An arginine set between a leucine and an isoleucine on a β-strand was the most distinctive residue of the site on the target, a bacterial NAD(P)-dependent oxidoreductase.

The target sequence, possibly a single domain of the enzyme, was: MAGEQVVTLGANEHGLHGASLRIAMVVGEDEYDSRGRPRDDRDASGGLWSYVDARDVAQAARLAVMHLDGLGVGNHIFNVGAADSHTRTPVGEVIERWVPELAPLAHGFDGAPYSIAKARSILGYAPRYSWRDHA

The starting design, a 74-residue minibinder, was: PSRALERVRARPGRKVVIQIDGGDDPPLVDPDDFDGDVTVVLNGFSDAEARELRAAAEEAGLEASVVLASDLSR

Modelled complex:
Amino acid sequence: MAGEQVVTLGANEHGLHGASLRIAMVVGEDEYDSRGRPRDDRDASGGLWSYVDARDVAQAARLAVMHLDGLGVGNHIFNVGAADSHTRTPVGEVIERWVPELAPLAHGFDGAPYSIAKARSILGYAPRYSWRDHA
Amino acid sequence: PSRALERVRARPGRKVVIQIDGGDDPPLVDPDDFDGDVTVVLNGFSDAEARELRAAAEEAGLEASVVLASDLSR
Repeated sequence: MAGEQVVTLGANEHGLHGASLRIAMVVGEDEYDSRGRPRDDRDASGGLWSYVDARDVAQAARLAVMHLDGLGVGNHIFNVGAADSHTRTPVGEVIERWVPELAPLAHGFDGAPYSIAKARSILGYAPRYSWRDHA
Repeated sequence: PSRALERVRARPGRKVVIQIDGGDDPPLVDPDDFDGDVTVVLNGFSDAEARELRAAAEEAGLEASVVLASDLSR
């Protein structure tokens, strides 16, 4: 969060074109047998059971570079993640179990707890990788 | 207006910064640390994570300087 504030301040005061990509837990291509395994437990609640393949982060970064001149001066914040949750059980059920206070606020989850709708609509971000391809 | 804002006004140009946040407390990013049109700042990642992200960016053909936020604070 502090880094996003600094980029926003720089863009607003210095004419900087900036973007901040808020990403979930990064999973490398060779990590789907380890940190890339889906988890339904409470210990993963801090990241809302979200993940993202490093290659999809690179896609989003490339798209952000391509679009920043068109978006103009400012700090443009995007959530970047996989299209699916990092859970074996549907993520709504996992949220209900461990963080039920968020369930009413989770309306419109698009299969993942961090909404990627802005990145999809503005950047054309299209995540290509899922832990399900390694199950 | 701050001294940094005066430098931006005196040297008008588009500096594009992509900050990729891993969720830790990032250091302050100084606009004067950028030396090109596009810089990607990796913030809050271990050295191993940063290497994976840099490798993925290279494989994807990202045309930007990729720096660690920790290096900008030195």

All structures and changes in binding were computed predictions, and none was checked by measurement. Each trial applied one or two edits to the best design so far, the incumbent. The starting design could not be placed reliably on the target, so its residues had no assignable contacts.

Trial 1 introduced p.Phe34Tyr into a binder loop. The variant was predicted to keep its affinity, and the starting design remained the incumbent. Its placement was still uncertain, but an added hydroxyl on the aromatic ring appeared to be tolerated.

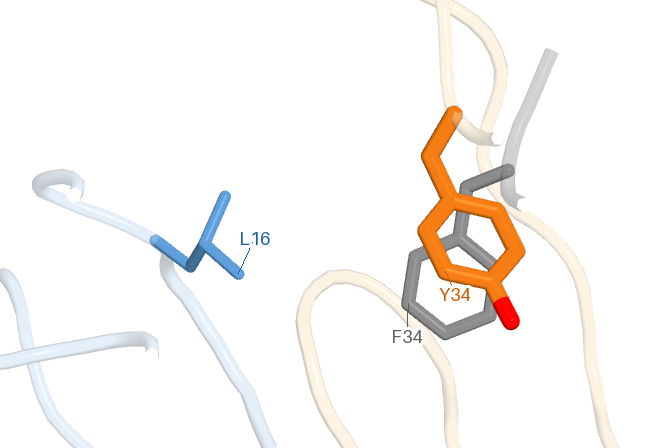
The binder edit p.Phe34Tyr is shown with target Leu16, the old side chain in gray, the new one in orange and the target residue in blue. Throughout, dashed lines are the polar contacts of just the one model drawn; only those that persist from model to model count as bonds in the text.

Trial 2 combined p.Ala4Leu, in a loop, with p.Arg14Leu, in the binder's first strand. Predicted affinity declined, and the pair was dropped. The added hydrophobic surface produced no dependable binding mode, and the loss could not be assigned to either edit.

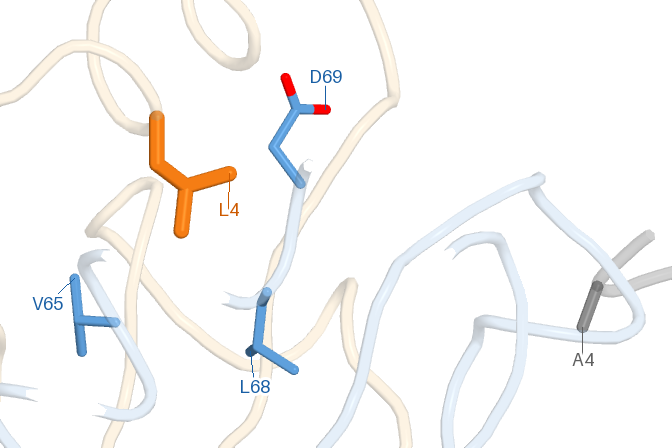
The edit p.Ala4Leu is shown with target Val65, Leu68 and Asp69, the old binder superposed on the new pose.

Trial 3 placed a positive charge in a binder loop through p.Leu28Lys. The computed consequence for complex formation was negligible, and the edit was not kept. The lysine found no lasting partner on the target, consistent with its lack of effect.

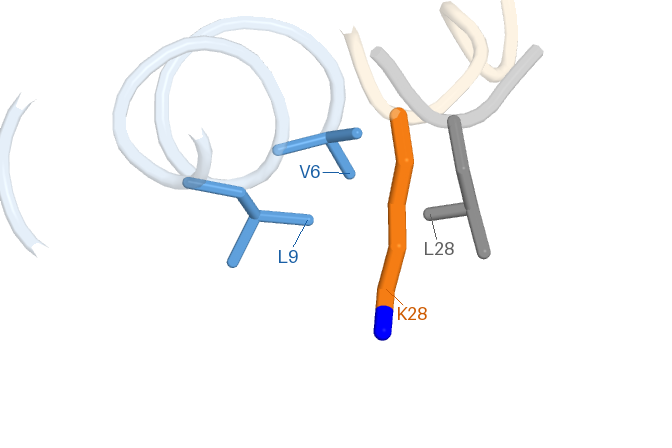
The edit p.Leu28Lys is shown with target Val6 and Leu9.

Trial 4 made p.Ala60Ser in the binder's helix. The variant was predicted to bind about as strongly as the incumbent, which stayed. Binder Ser60 formed a hydrogen bond to target Arg62, although through its backbone and not its new hydroxyl.

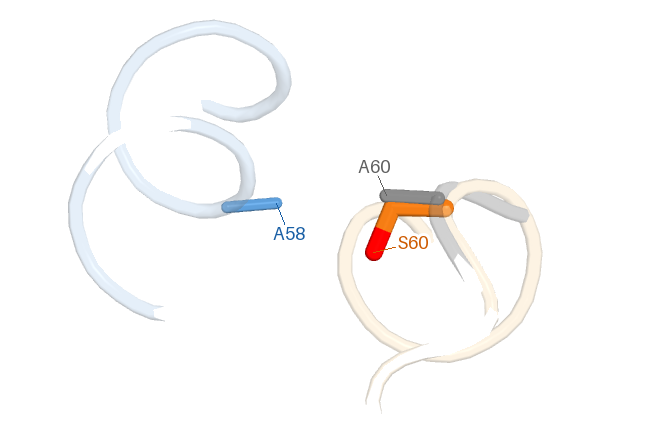
The edit p.Ala60Ser is shown with target Ala58.

Trial 5 changed adjacent helix residues with p.Ala56Gly and p.Ala57Glu. Carrying both, the design was expected to be a weaker binder than the incumbent and was set aside. No reliable complex emerged. Glycine tends to destabilize helices and glutamate is costly to bury, so either might have been responsible.

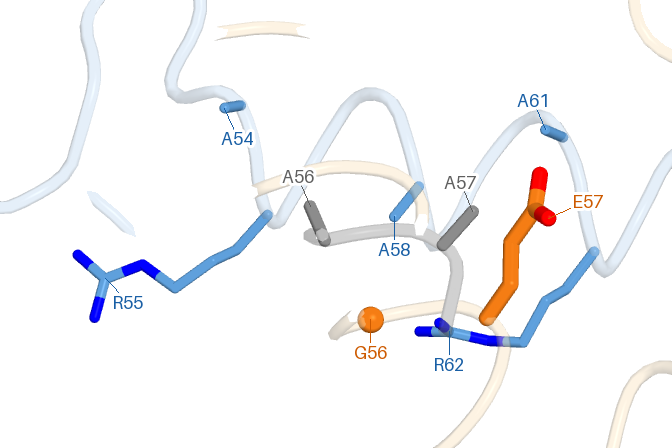
The edits p.Ala56Gly and p.Ala57Glu are shown with target Ala54, Arg55, Ala58, Ala61 and Arg62.

Trial 6 introduced p.Val17Pro into the binder's first strand. Grafting it onto the incumbent loosened the modelled grip on the target, and it was discarded. The placement remained unresolved. Proline lacks a backbone amide hydrogen and fits poorly within β-sheets, so it may have disturbed the strand.

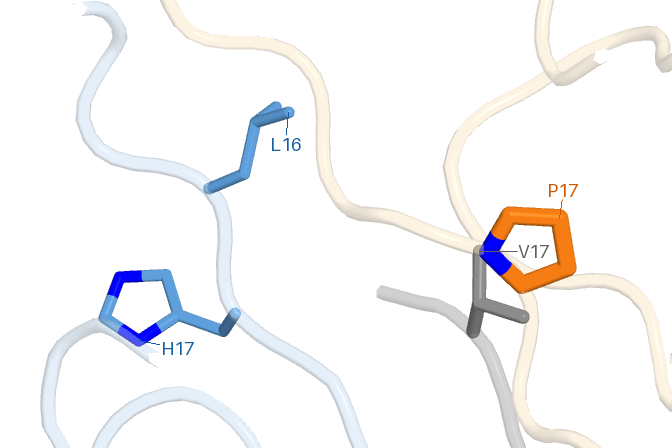
The edit p.Val17Pro is shown with target Leu16 and His17.

Trial 7 paired p.Ile20Phe, in the first strand, with p.Leu62Tyr, in the loop after the helix. The variant lost predicted affinity and was not retained. Both edits exchanged an aliphatic side chain for a larger aromatic one, but without a trustworthy complex no contact could explain the loss.

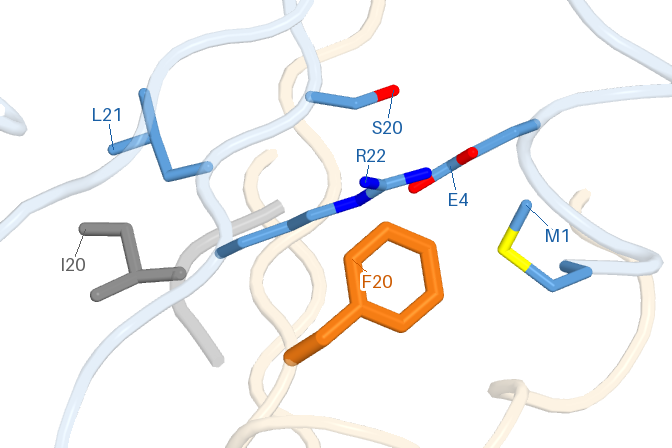
The edit p.Ile20Phe is shown with target Ser20, Leu21 and Arg22, the old binder superposed on the new pose.

Trial 8 returned to binder Phe34 with p.Phe34Arg. Computed affinity declined, leaving the incumbent in place. This variant also had no settled position on the target. Since tyrosine had been tolerated, the position seemed to prefer an aromatic ring to a flexible, charged chain.

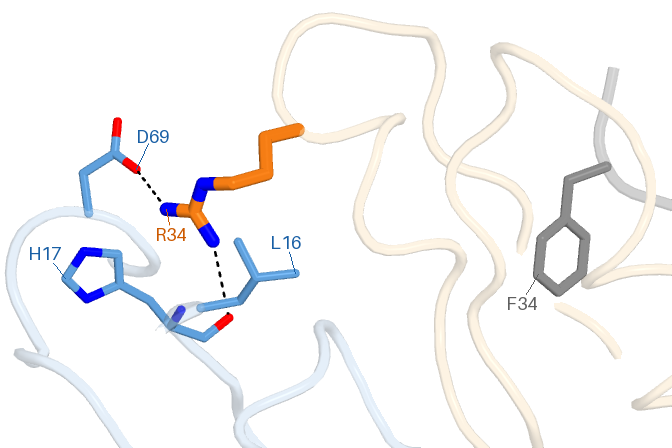
The edit p.Phe34Arg is shown with target Leu16, His17 and Asp69, the old binder superposed on the new pose.

Trial 9 lengthened a loop side chain by one carbon with p.Val29Leu. The predicted consequence for complex formation was a large gain, and the variant became the incumbent. The binder could now be placed on the target, yet its Leu29 only grazed target Gly10, too little to explain the gain. An indirect effect on the binder's own conformation was one possibility.

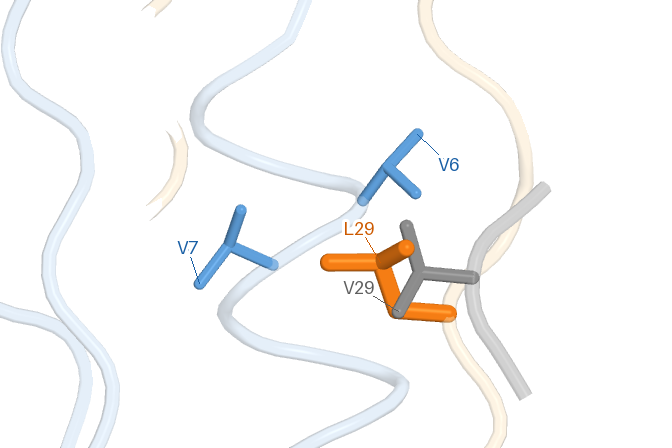
The edit p.Val29Leu is shown with target Val6 and Val7.

Trial 10 applied p.Glu52Ala to a helix residue that had rested against target Gly28. The variant was modelled as binding about as strongly as the incumbent and was not adopted. The alanine only brushed target Gly28 and Ala54, and binder Leu62 lost its packing against target Ala61. Neither diminished contact appeared decisive in this design.

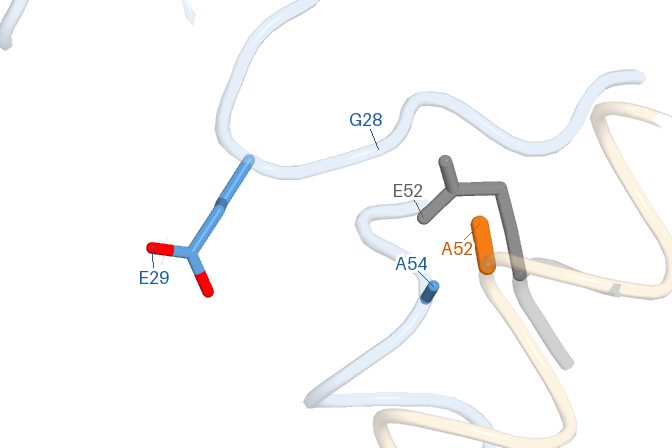
The edit p.Glu52Ala is shown with target Gly28, Glu29 and Ala54.

Trial 11 made p.Ala57Ile in the helix, where the alanine had scarcely reached target Ala58. With this edit, the design was expected to be a stronger binder, and it became the incumbent. The isoleucine packed against target Ala58, while binder Leu62 gained contact with target Arg62 and binder Val17 lost its packing with target Leu16. The larger nonpolar side chain probably filled space beside the small target alanine, a reading compatible with the earlier loss for the pair that put glutamate here.

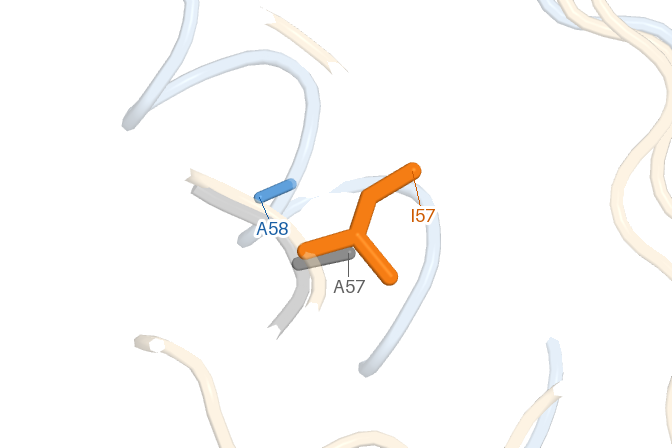
The edit p.Ala57Ile is shown with target Ala58.

Trial 12 introduced p.Gln19Ile into the first strand, where the glutamine had shared backbone hydrogen bonds with target Ala19 and Leu21. Adding it left the predicted grip essentially unchanged, and the incumbent stood. The isoleucine preserved those bonds and lay against target Val7 and Ser20, and binder Val17 regained target Leu16. The backbone pairing, available to either residue, may have mattered more than the added packing.

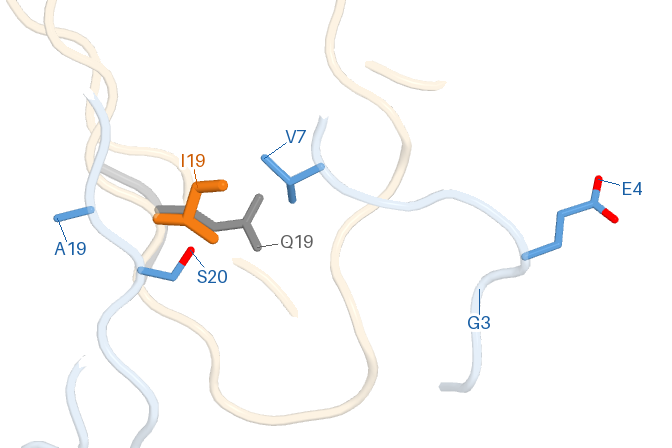
The edit p.Gln19Ile is shown with target Gly3, Glu4, Val7, Ala19 and Ser20.

Trial 13 applied p.Leu53Lys to a helix residue that had nestled among target Val26, Ala54 and Val57. The variant suffered a large loss of predicted affinity and was rejected. It could no longer be positioned reliably, probably because this nonpolar patch offered nothing to compensate for burying a charge.

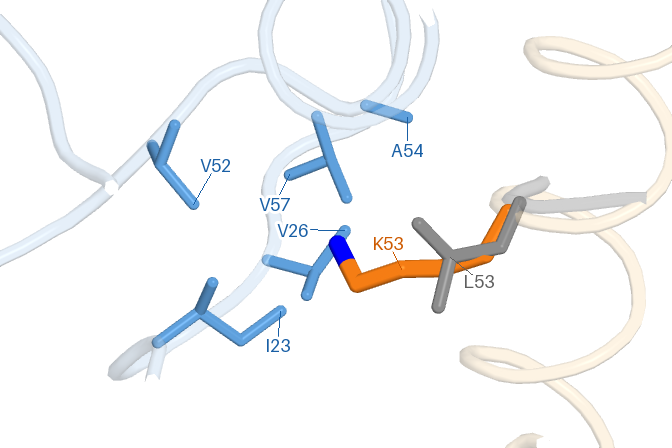
The edit p.Leu53Lys is shown with target Ile23, Val26, Val52, Ala54 and Val57, the variant superposed on the earlier pose.

Trial 14 made p.Phe45Val in a loop, where the ring had leaned on target Ile23 and Val26. Computed affinity held steady, and the edit was not carried forward. The valine made only marginal contact with target Ile23. However, binder Glu49 now packed against target Val26 and hydrogen-bonded to its backbone, and binder Val17 met target Leu16, which may have offset the missing ring.

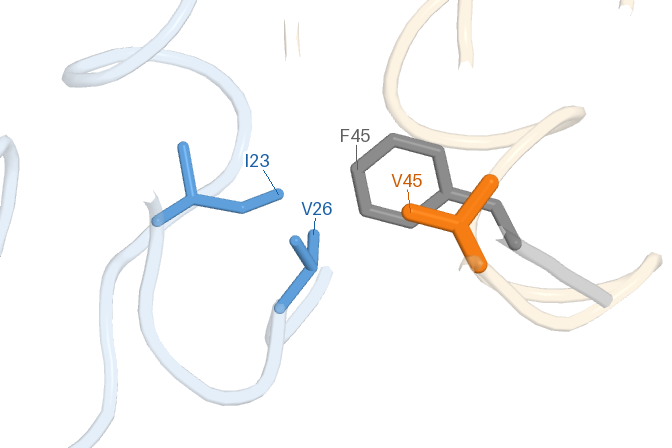
The edit p.Phe45Val is shown with target Ile23 and Val26.

Trial 15 used p.Leu53Phe to replace the leucine seated against target Val26, Ala54 and Val57. The modelled effect on complex formation was a large loss, so leucine was kept. The binder shifted, and the ring lay against target Val57 and Ala58, giving up Val26 and Ala54. Together with the lysine result, this suggested that the patch required a particular size and shape as well as hydrophobicity.

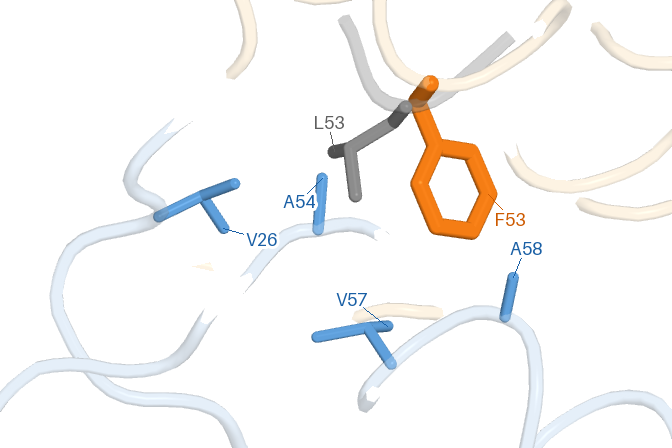
The edit p.Leu53Phe is shown with target Val26, Ala54, Val57 and Ala58.

Trial 16 combined p.Gln19Ile with p.Gly23Asp. The glutamine had paired through its backbone with target Ala19 and Leu21, whereas the loop glycine had no persistent partner. The variant was predicted to bind more strongly than the incumbent and replaced it.

The binder moved, bringing its Ile19 against target Ile23 and Val57, and its Asp23 into glancing contact with target Arg22 and Gly46. Binder Lys15 gained packing with target Leu68 and a salt bridge to target Asp69, replacing the bridges from binder Arg11 and Arg14. Binder Val16 met target Leu16, while binder Val8 left target Val65. Because p.Gln19Ile alone had been neutral, the aspartate seemed necessary for the gain, although it was never tested alone. Attraction to target Arg22 may have helped, but so light a contact pointed more toward the wider rearrangement.

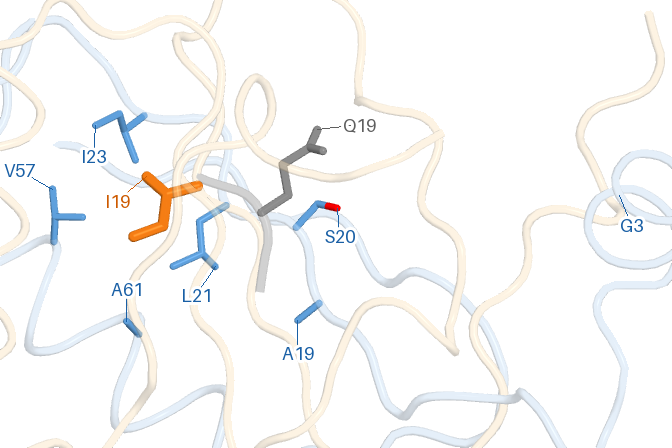
The edit p.Gln19Ile is shown with target Ala19, Ser20, Leu21, Ile23, Val57 and Ala61.

Trial 17 applied p.Val8Gln to a loop residue that had only skimmed target Leu16. Carrying it, the design was expected to bind much like the incumbent, which was retained. The glutamine lightly touched target Asn12, and binder Ile19 added packing with target Leu21. The position was probably too peripheral for its polarity to matter.

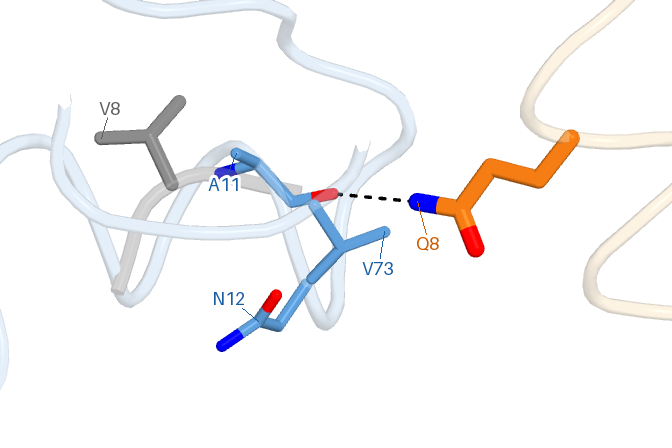
The edit p.Val8Gln is shown with target Ala11, Asn12 and Val73, the old binder superposed on the new pose.

Trial 18 joined two loop edits, p.Arg11Asn and p.Phe34Met. The arginine had grazed target His14 and Gly15, and the phenylalanine had packed against target Leu16. Grafting both onto the incumbent loosened its predicted grip, and neither was kept. The asparagine made no sustained contact, and the methionine hardly reached target Leu16. Loss of the ring fitted the tyrosine and arginine results at binder position 34, although the two edits were not separated.

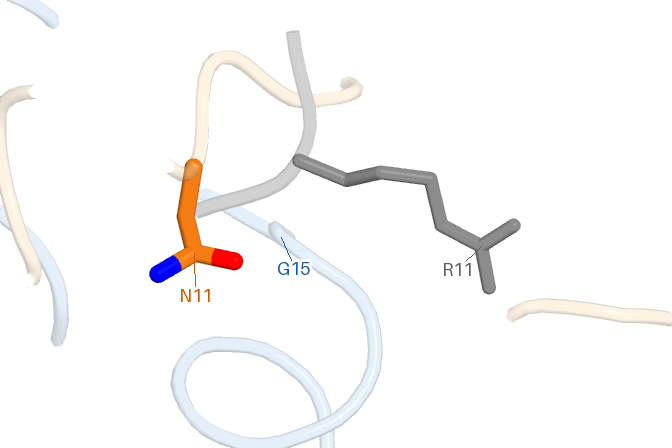
The edit p.Arg11Asn is shown with target Gly15, the old binder superposed on the new pose.

Trial 19 altered the loop after the helix with p.Gly61Leu and p.Leu62Phe. The glycine had no regular partner, while the leucine had covered target Ala61, Arg62 and Val65. The variant lost affinity in the prediction, and the incumbent stayed. In a shifted complex, binder Leu61 took over that patch and binder Phe62 had no stable contact. Binder Arg14 engaged target His17 and Asp69, but binder Lys15 lost target Leu68 and Asp69, and binder Val16 lost its packing with target Leu16. Either removing a flexible glycine or adding an aromatic ring, as in trial 7, could have been unfavorable.

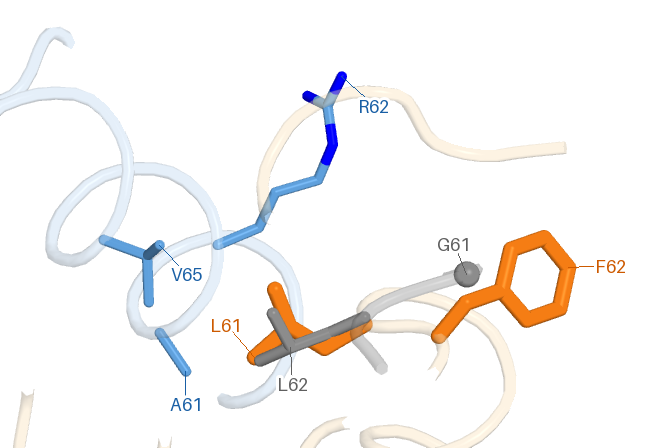
The edits p.Gly61Leu and p.Leu62Phe are shown with target Ala61, Arg62 and Val65, the old binder superposed on the new pose.

The best design overall came from trial 16 and carried p.Gln19Ile, p.Gly23Asp, p.Val29Leu and p.Ala57Ile. It was predicted to bind far better than the starting design, with a confidently modelled interface.

Its sequence was: PSRALERVRARPGRKVVIIIDGDDDPPLLDPDDFDGDVTVVLNGFSDAEARELRAAIEEAGLEASVVLASDLSR

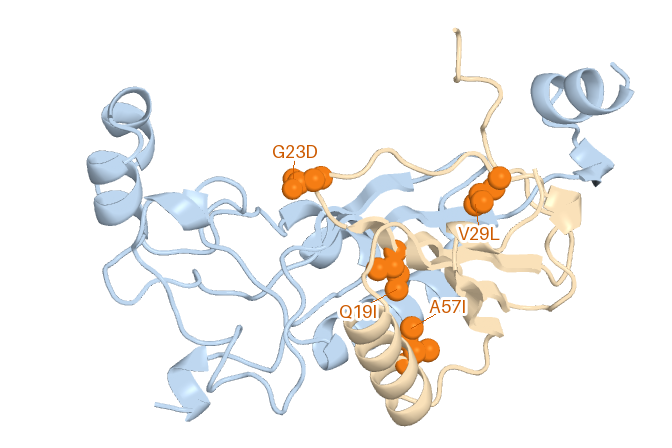
The whole final complex is shown with the target in pale blue, the binder in pale orange and the side chains that differ from the start as orange spheres.

Taken together, the predictions favored a binder that paired a strand with the target's strand and laid a helix against the neighboring nonpolar surface. Binder Val16, Ile18, Ile20 and Gly22 made backbone hydrogen bonds along target His17, Ala19, Leu21 and Ile23. Between them, β-branched hydrophobic side chains supplied packing, with binder Val17 on target Leu21 and Ala61, and binder Ile19 on target Ile23 and Val57.

On the binder's helix, the clearest preferences were leucine at position 53, against target Val26, Ala54 and Val57, and isoleucine over alanine at position 57, against target Ala58. In the loops, leucine at position 29 was strongly favored for reasons the contacts did not reveal. With less certainty, so were an aromatic ring at position 34 for target Leu16, and glycine and leucine at positions 61 and 62 beside the target helix. Charge pairing completed the modelled interface, with binder Lys15 bridging to target Asp69 and binder Glu49 to target Arg35, while binder Asp23, near target Arg22, was favored in the company of binder Ile19. Binder positions 8, 45 and 52 tolerated the substitutions tried.

The predictions argued most strongly against lysine or phenylalanine at binder position 53, and also against proline in the pairing strand and arginine at position 34. On the weaker evidence of paired edits, they disfavored aromatic bulk at positions 20 and 62, and glycine or glutamate at positions 56 and 57 on the contacting face of the helix.